# Designing a nanobody against ZapA

The target is cell division protein ZapA, from Bacteria candidate phyla.

Target sequence: MSSRVELTLLGQTLTVRTEASEGYVRTLARYLETRVATLHESGVQDPSKALLLAALDITDELFRAREDKDKTAGDVGARLGALLTLLEQATPKPP

Starting nanobody, numbered sequentially: DVQLQASGGGSVQAGGSLRLSCVASQNIFRFYVLGWYRQVPGSQRERVALIMSSRTDYAGSVEGRFTISRDNAKNSIYLQMNNLKPEDSAVYYCRALNENSYWGQGTQVTVSS

Folding the sequences together gives this model.
Amino acid sequence: MSSRVELTLLGQTLTVRTEASEGYVRTLARYLETRVATLHESGVQDPSKALLLAALDITDELFRAREDKDKTAGDVGARLGALLTLLEQATPKPP
Amino acid sequence: DVQLQASGGGSVQAGGSLRLSCVASQNIFRFYVLGWYRQVPGSQRERVALIMSSRTDYAGSVEGRFTISRDNAKNSIYLQMNNLKPEDSAVYYCRALNENSYWGQGTQVTVSS
């Protein structure tokens, strides 16, 4: 089951079929437009170049976020293990 | 809010080097683009160098001579300027961009023949 979301993205009218909410899709579009606008404001004038660079920057940040998430998950797992050991030692068995 | 403090300007002979520094009052990972711009009196500010999370972009006139870098732990960006030319003389400004734009105060670079 999917719905149709009609939106304007970087001056282009698009119809997106998705199982995600309309609000979420519009949030994705707005974020991309913000990233492109930031590059344009910084001095990247060519619209096609700005779009490609924004896509590259977003992709890089995604890969970095995946790496950080993997490191954080491992660290949390180790801390939880240590806490469970302490709780087992401190918690008496029921009669 | 965000404040940017630029430093490192000065006078140098052509062929010389200078290193500019810019320290932010907040974590610089919050910005999509950081960079250096320069302005000669009577002209608009021009882009010199930009740095994103993993890539850089340079104006053609400085490519190969200038290097932008960042140190997230110190909330700082830097501009290493080598083989300076008289046409590099300007007030240099650092800038941080996300949904908003923040400018530092300028630092004067003067390159004499």

All structures and binding effects described here are computed, not measured.

## Design 1

The first changes are p.Leu50Ile/p.Arg55Trp, in CDR2. Leu50 rests against target Ser42, while Arg55 touches target Leu53 and forms a salt bridge with target Asp57.

The pair is predicted to improve binding and becomes the running best. Ile50 still meets Ser42, and Trp55 lies against target Leu56 and Asp57. Binder Arg47 and Met52 also gain contacts, with target Gly43 and Leu39 respectively. Added nonpolar contact may outweigh the lost salt bridge.

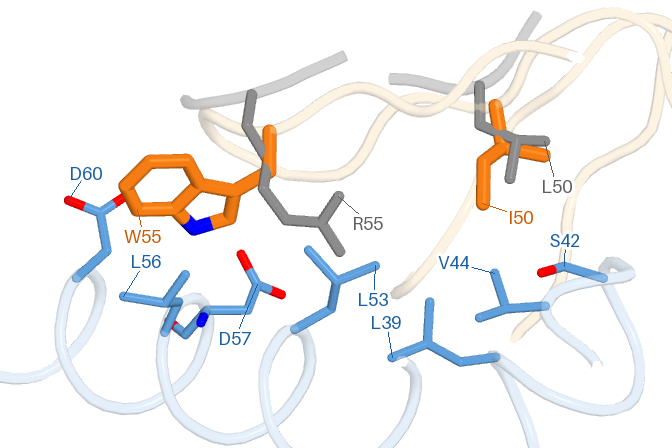
The changes p.Leu50Ile/p.Arg55Trp near target Ser42, Leu56 and Asp57, with old side chains gray, new ones orange and target residues blue. Throughout, dashed lines are the polar contacts of just the one model drawn; the text counts only contacts that most of the models share.

## Design 2

In p.Tyr32Glu/p.Arg95Gly, CDR1 gives up a ring lying against target Arg35 and Thr38, and CDR3 an arginine that salt-bridges and hydrogen-bonds to target Glu41.

This comes out behind in the prediction. Glu32 pairs with Arg35 and hydrogen-bonds to Thr38, but Gly95 makes no lasting contact, and binder Val33, Ile50 and Leu97 lose contacts. The new charge pair apparently cannot compensate.

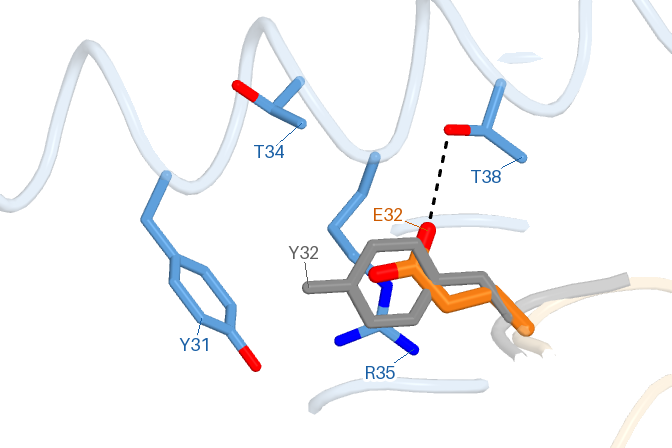
The change p.Tyr32Glu beside target Arg35 and Thr38.

## Design 3

Next, p.Ile50Phe/p.Asp57Glu enlarges two CDR2 residues: Ile50 touches target Ser42, and binder Asp57 forms a salt bridge with target Lys49.

The variant is expected to be a weaker binder, and it cannot be placed reliably on the target. Glutamate keeps the charge, so extra bulk or reach may be the problem.

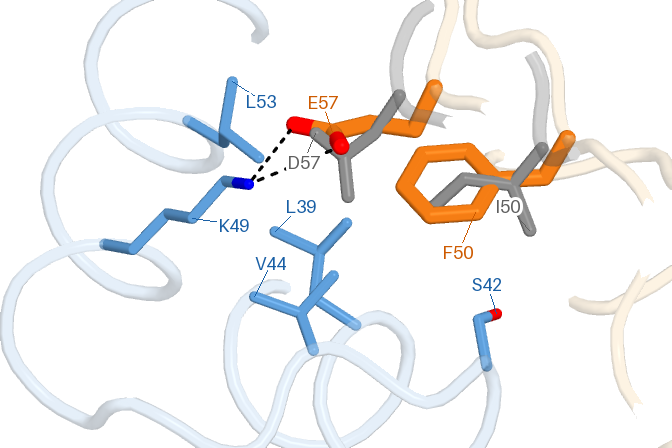
The changes p.Ile50Phe/p.Asp57Glu near target Ser42 and Lys49.

## Design 4

With p.Tyr32His/p.Val33Glu/p.Ser54Gln, three contact residues change. Tyr32 meets target Arg35 and Thr38, Val33 nestles against Thr38, Leu39 and Ser42, and Ser54 hydrogen-bonds to Asp60 and Arg64.

The design underperforms badly in silico, with no trustworthy binding arrangement. Burying a charge beside target Leu39 is one plausible cost.

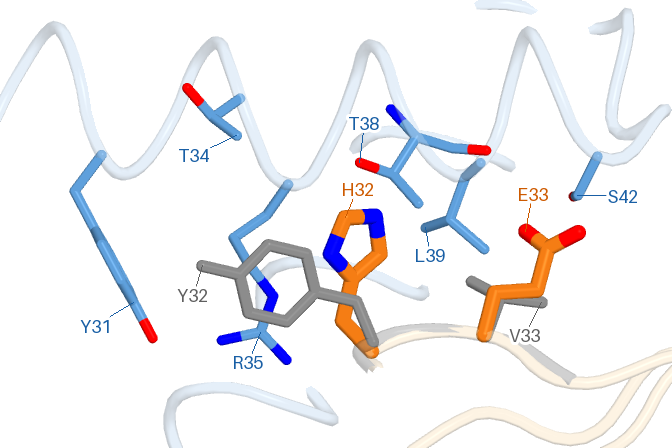
The changes p.Tyr32His/p.Val33Glu, laid onto the earlier pose, near target Arg35, Thr38 and Leu39.

## Design 5

The pair p.Trp55Gln/p.Leu97Tyr replaces the tryptophan against target Leu56 and Asp57, and the CDR3 leucine against target Thr38, Glu41 and Ser42.

Together they are predicted to impair binding, and the docking becomes uncertain. Glutamine may cover Leu56 poorly, or tyrosine may crowd its site.

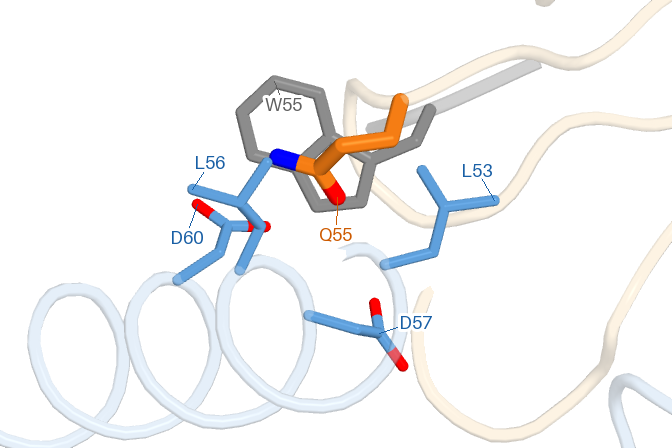
The change p.Trp55Gln near target Leu56 and Asp57.

## Design 6

Here the changes are p.Val33Ile/p.Asp57Thr/p.Asn98Gln. Val33 contacts target Thr38, Leu39 and Ser42, binder Asp57 pairs with target Lys49, and Asn98 only grazes target Thr38.

The prediction puts this far behind, without a dependable placement. Threonine cannot form the salt bridge, and isoleucine might overfill valine's space.

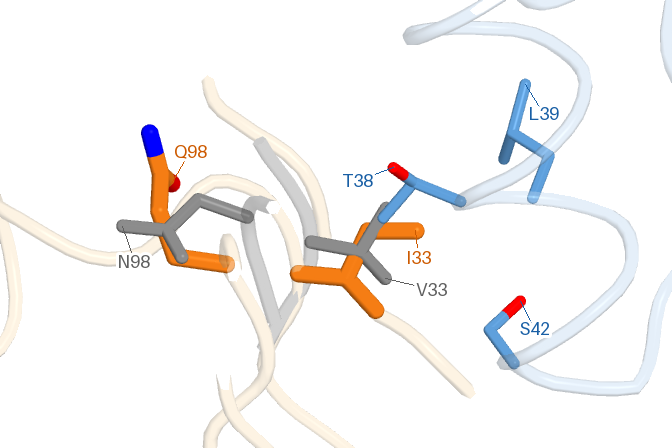
The changes p.Val33Ile/p.Asn98Gln near target Thr38, Leu39 and Ser42.

## Design 7

In p.Met52Tyr/p.Trp55Arg, the outgoing methionine touches target Leu39, Leu53 and Asp57, and the tryptophan touches target Leu56 and Asp57.

A much weaker binder is expected, and its position is unresolved. Arg55 was compatible with the starting interface, so suspicion falls partly on a rigid ring replacing flexible Met52.

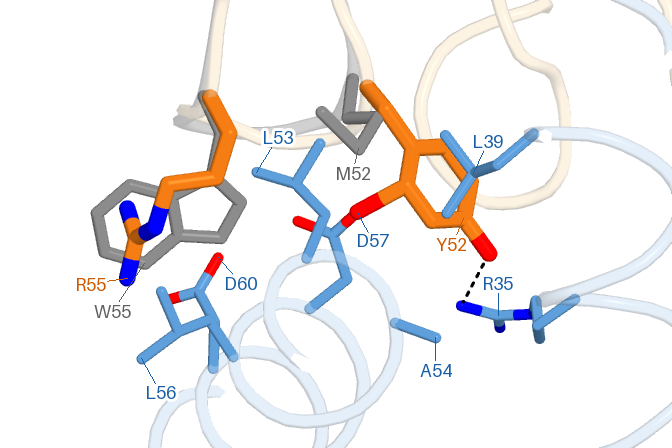
The changes p.Met52Tyr/p.Trp55Arg near target Leu39, Leu53, Leu56 and Asp57.

## Design 8

Arginine is tried again in p.Arg30Glu/p.Val33Ser/p.Trp55Arg. Arg30 has no consistent contact, Val33 sits against target Thr38, Leu39 and Ser42, and Trp55 against Leu56 and Asp57.

The set is predicted to be strongly deleterious and yields no convincing complex. Losing nonpolar surface at both 33 and 55 could be responsible.

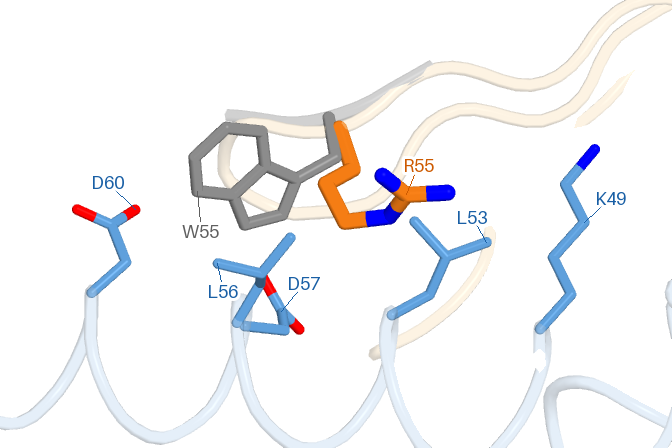
The change p.Trp55Arg, laid onto the earlier pose, near target Leu56 and Asp57.

## Design 9

The changes p.Ser54Asn/p.Trp55Leu alter neighbors in CDR2. Ser54 hydrogen-bonds to target Asp60 and Arg64, while Trp55 covers target Leu56 and Asp57.

This outperforms the running best in silico and replaces it. Leu55 keeps tryptophan's partners, Asn54 bonds to and rests against Asp60, and binder Ser53 now bonds to Arg64. A smaller hydrophobic side chain seems sufficient at 55.

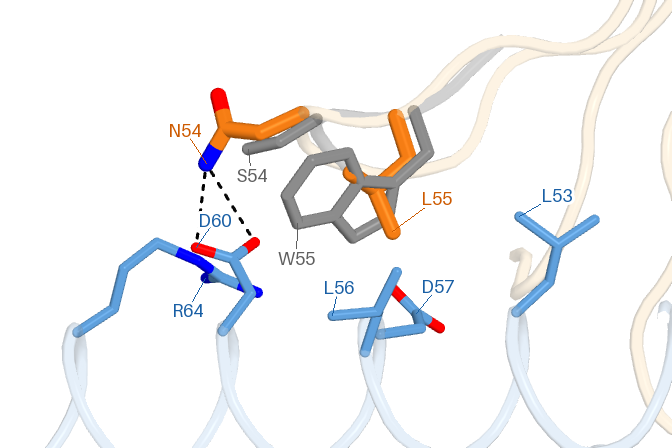
The changes p.Ser54Asn/p.Trp55Leu near target Leu56, Asp57, Asp60 and Arg64.

## Design 10

Next comes p.Val33Thr/p.Met52Tyr. Val33 currently touches target Thr38 and Leu39, and Met52 touches target Leu39 and Asp57.

Binding is predicted to be greatly impaired, with no reliable docking. Both changes bring hydroxyl groups toward Leu39, which may prefer nonpolar company.

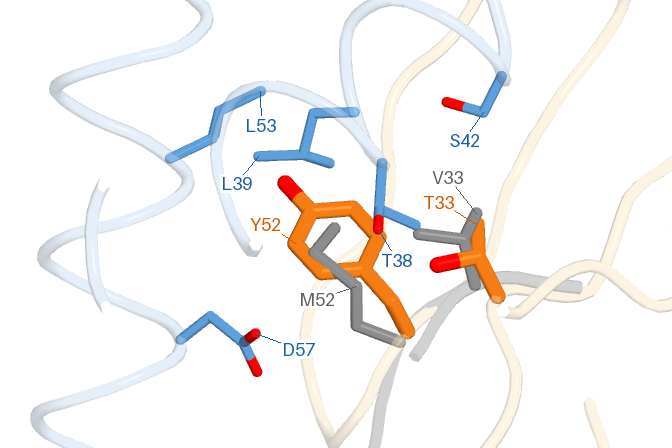
The changes p.Val33Thr/p.Met52Tyr near target Thr38, Leu39 and Asp57.

## Design 11

In p.Phe29Leu/p.Ser53Leu/p.Asn54Ser, CDR1's Phe29 has no regular target partner, Ser53 hydrogen-bonds to target Arg64, and Asn54 to target Asp60.

The trio comes out ahead in the prediction and becomes the running best. Binder Leu53 lies against target Asp60, Glu61 and Arg64, while its backbone bonds to target Asp57 and Arg64. Ser54 again bonds to Asp60 and Arg64, Leu29 makes no lasting contact, and Leu55 loses touch with target Asp57. Leucine at 53 plausibly helps by covering the carbon stems of charged side chains, though its effect is not isolated.

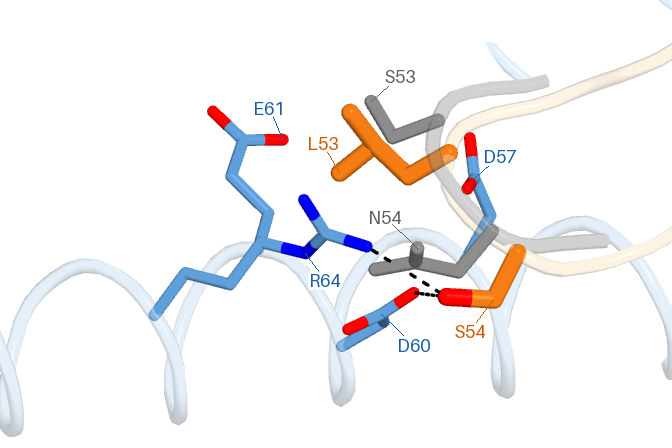
The changes p.Ser53Leu/p.Asn54Ser beside target Asp57, Asp60, Glu61 and Arg64.

## Design 12

The pair p.Ser54Pro/p.Leu97Asn removes the serine bonded to target Asp60 and Arg64, and the leucine against target Thr38, Glu41 and Ser42.

It underperforms by a wide margin in silico. Pro54 touches Asp60 without hydrogen bonding, and binder Leu53 loses its hold on target Asp57, Asp60 and Glu61. Asn97 meets Thr38 and bonds to Ser42 but leaves Glu41. Proline may distort CDR2, since it cannot donate a backbone hydrogen bond.

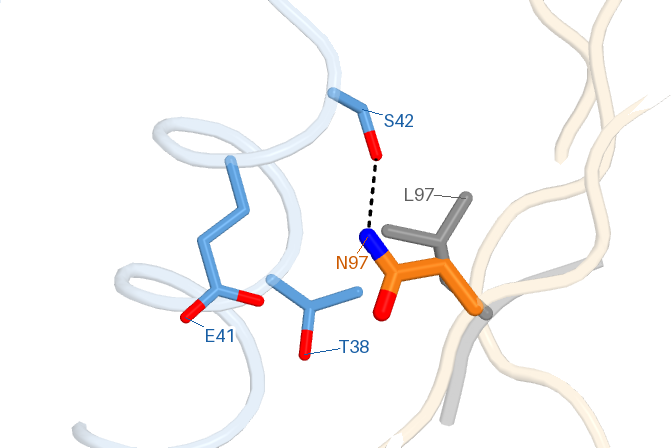
The change p.Leu97Asn near target Thr38, Glu41 and Ser42.

## Design 13

With p.Ser54Gly/p.Leu55Pro, the same serine changes alongside the leucine that touches target Leu56.

The expected result is a far weaker binder. Gly54 bonds to target Asp60 through its backbone but loses Arg64, while Pro55 touches target Leu56 and Asp57. These modest contact differences hardly explain the drop, and altered loop flexibility may contribute.

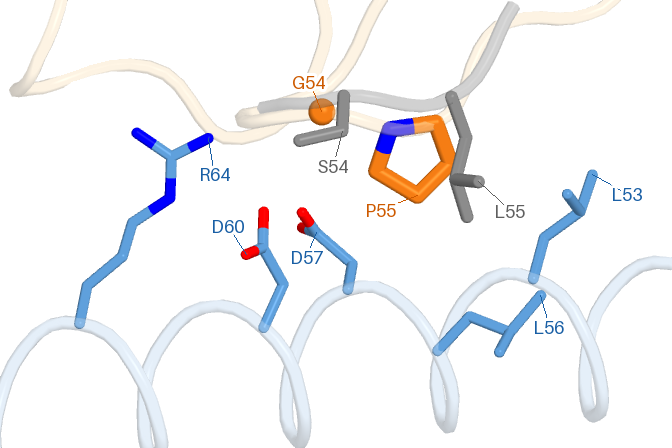
The changes p.Ser54Gly/p.Leu55Pro near target Leu56, Asp57, Asp60 and Arg64.

## Design 14

The set p.Val33Thr/p.Leu53Gly/p.Ser54Asn spans two loops. Val33 meets target Thr38, Leu39 and Ser42, binder Leu53 engages target Asp57, Asp60, Glu61 and Arg64, and Ser54 bonds to Asp60 and Arg64.

It falls far behind in the prediction. Gly53 only brushes Asp60, though Asn54 bonds to it and Leu55 regains target Asp57. Thr33 skims Thr38 and Ser42, and binder Tyr32 loses its contacts. Asn54 appeared in an earlier improvement, making the other changes likelier causes.

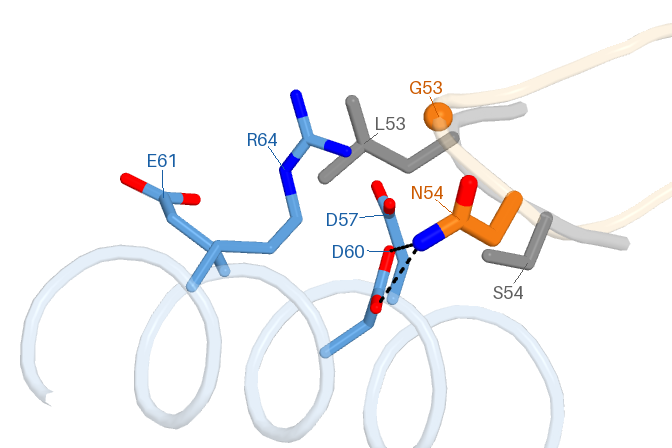
The changes p.Leu53Gly/p.Ser54Asn near target Asp60, Glu61 and Arg64.

## Design 15

In p.Tyr32Leu/p.Ile50Val/p.Asp57Trp, Tyr32 starts against target Arg35 and Thr38, Ile50 against target Ser42, and binder Asp57 paired with target Lys49.

These changes are predicted to be highly deleterious, leaving the complex poorly defined. Losing the aromatic ring at 32 or the charge at 57 could each matter.

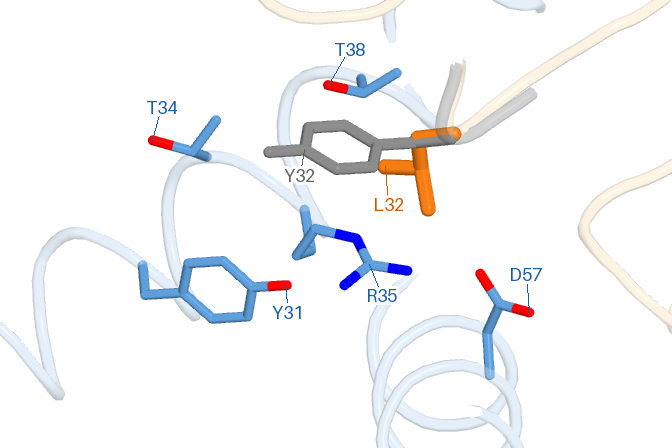
The change p.Tyr32Leu, laid onto the earlier pose, near target Arg35 and Thr38.

## Design 16

The changes p.Val33Thr/p.Asn98His replace the valine against target Thr38, Leu39 and Ser42, and an asparagine that just reaches Thr38.

The pair is predicted to impair binding. His98 makes a backbone hydrogen bond to Thr38, but Thr33 has only glancing contacts, and binder Tyr32 again leaves target Arg35 and Thr38. The repeat of design 14's pattern suggests that threonine unsettles CDR1.

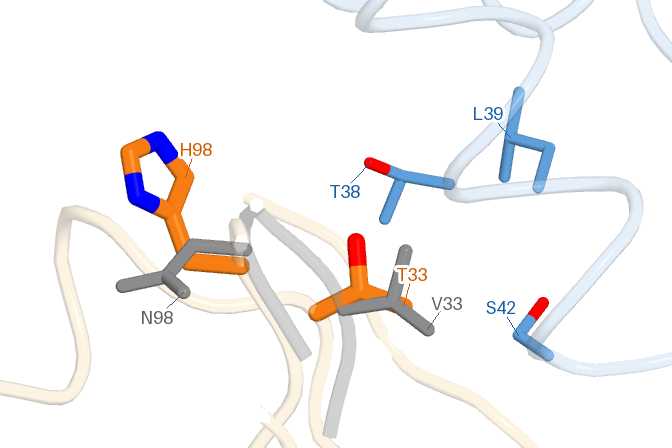
The changes p.Val33Thr/p.Asn98His near target Thr38, Leu39 and Ser42.

## What the target wants

Design 11 is the overall best, carrying p.Phe29Leu/p.Leu50Ile/p.Ser53Leu/p.Arg55Leu relative to the start. It is predicted to bind far better than the starting nanobody, with moderate confidence in its interface.

Final sequence: DVQLQASGGGSVQAGGSLRLSCVASQNILRFYVLGWYRQVPGSQRERVAIIMLSLTDYAGSVEGRFTISRDNAKNSIYLQMNNLKPEDSAVYYCRALNENSYWGQGTQVTVSS

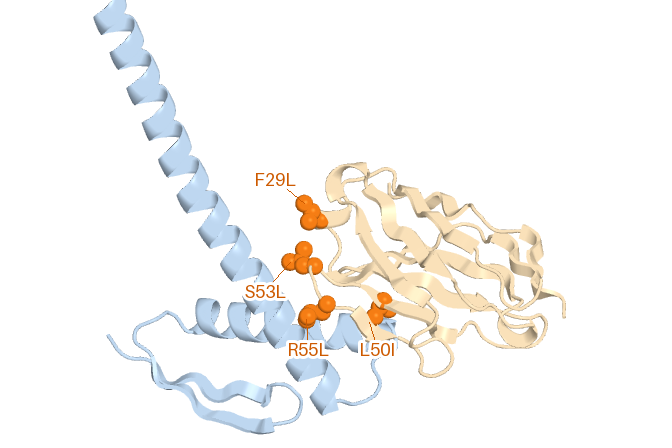
The final complex, with the target pale blue, the binder pale orange and side chains that differ from the start as orange spheres.

The predictions favor snug, largely nonpolar coverage of the target's helical surface from Arg35 to Ser42, supplied by binder Tyr32, Val33, Ile50, Met52 and Leu97. Further along, they favor leucine at binder 53 against target Asp60, Glu61 and Arg64, and leucine or tryptophan at 55 against target Leu56.

Polar anchors complete the modelled interface: a small hydrogen-bonding residue at binder 54 for target Asp60, binder Asp57 for target Lys49, Arg95 for target Glu41, and framework Tyr37 for the backbone of target Ser42.

The predictions discourage replacing Val33, adding aromatic bulk at 50 or 52, putting glycine or proline into positions 53 to 55, and giving up either salt bridge. Because every design combines changes, these preferences remain inferences.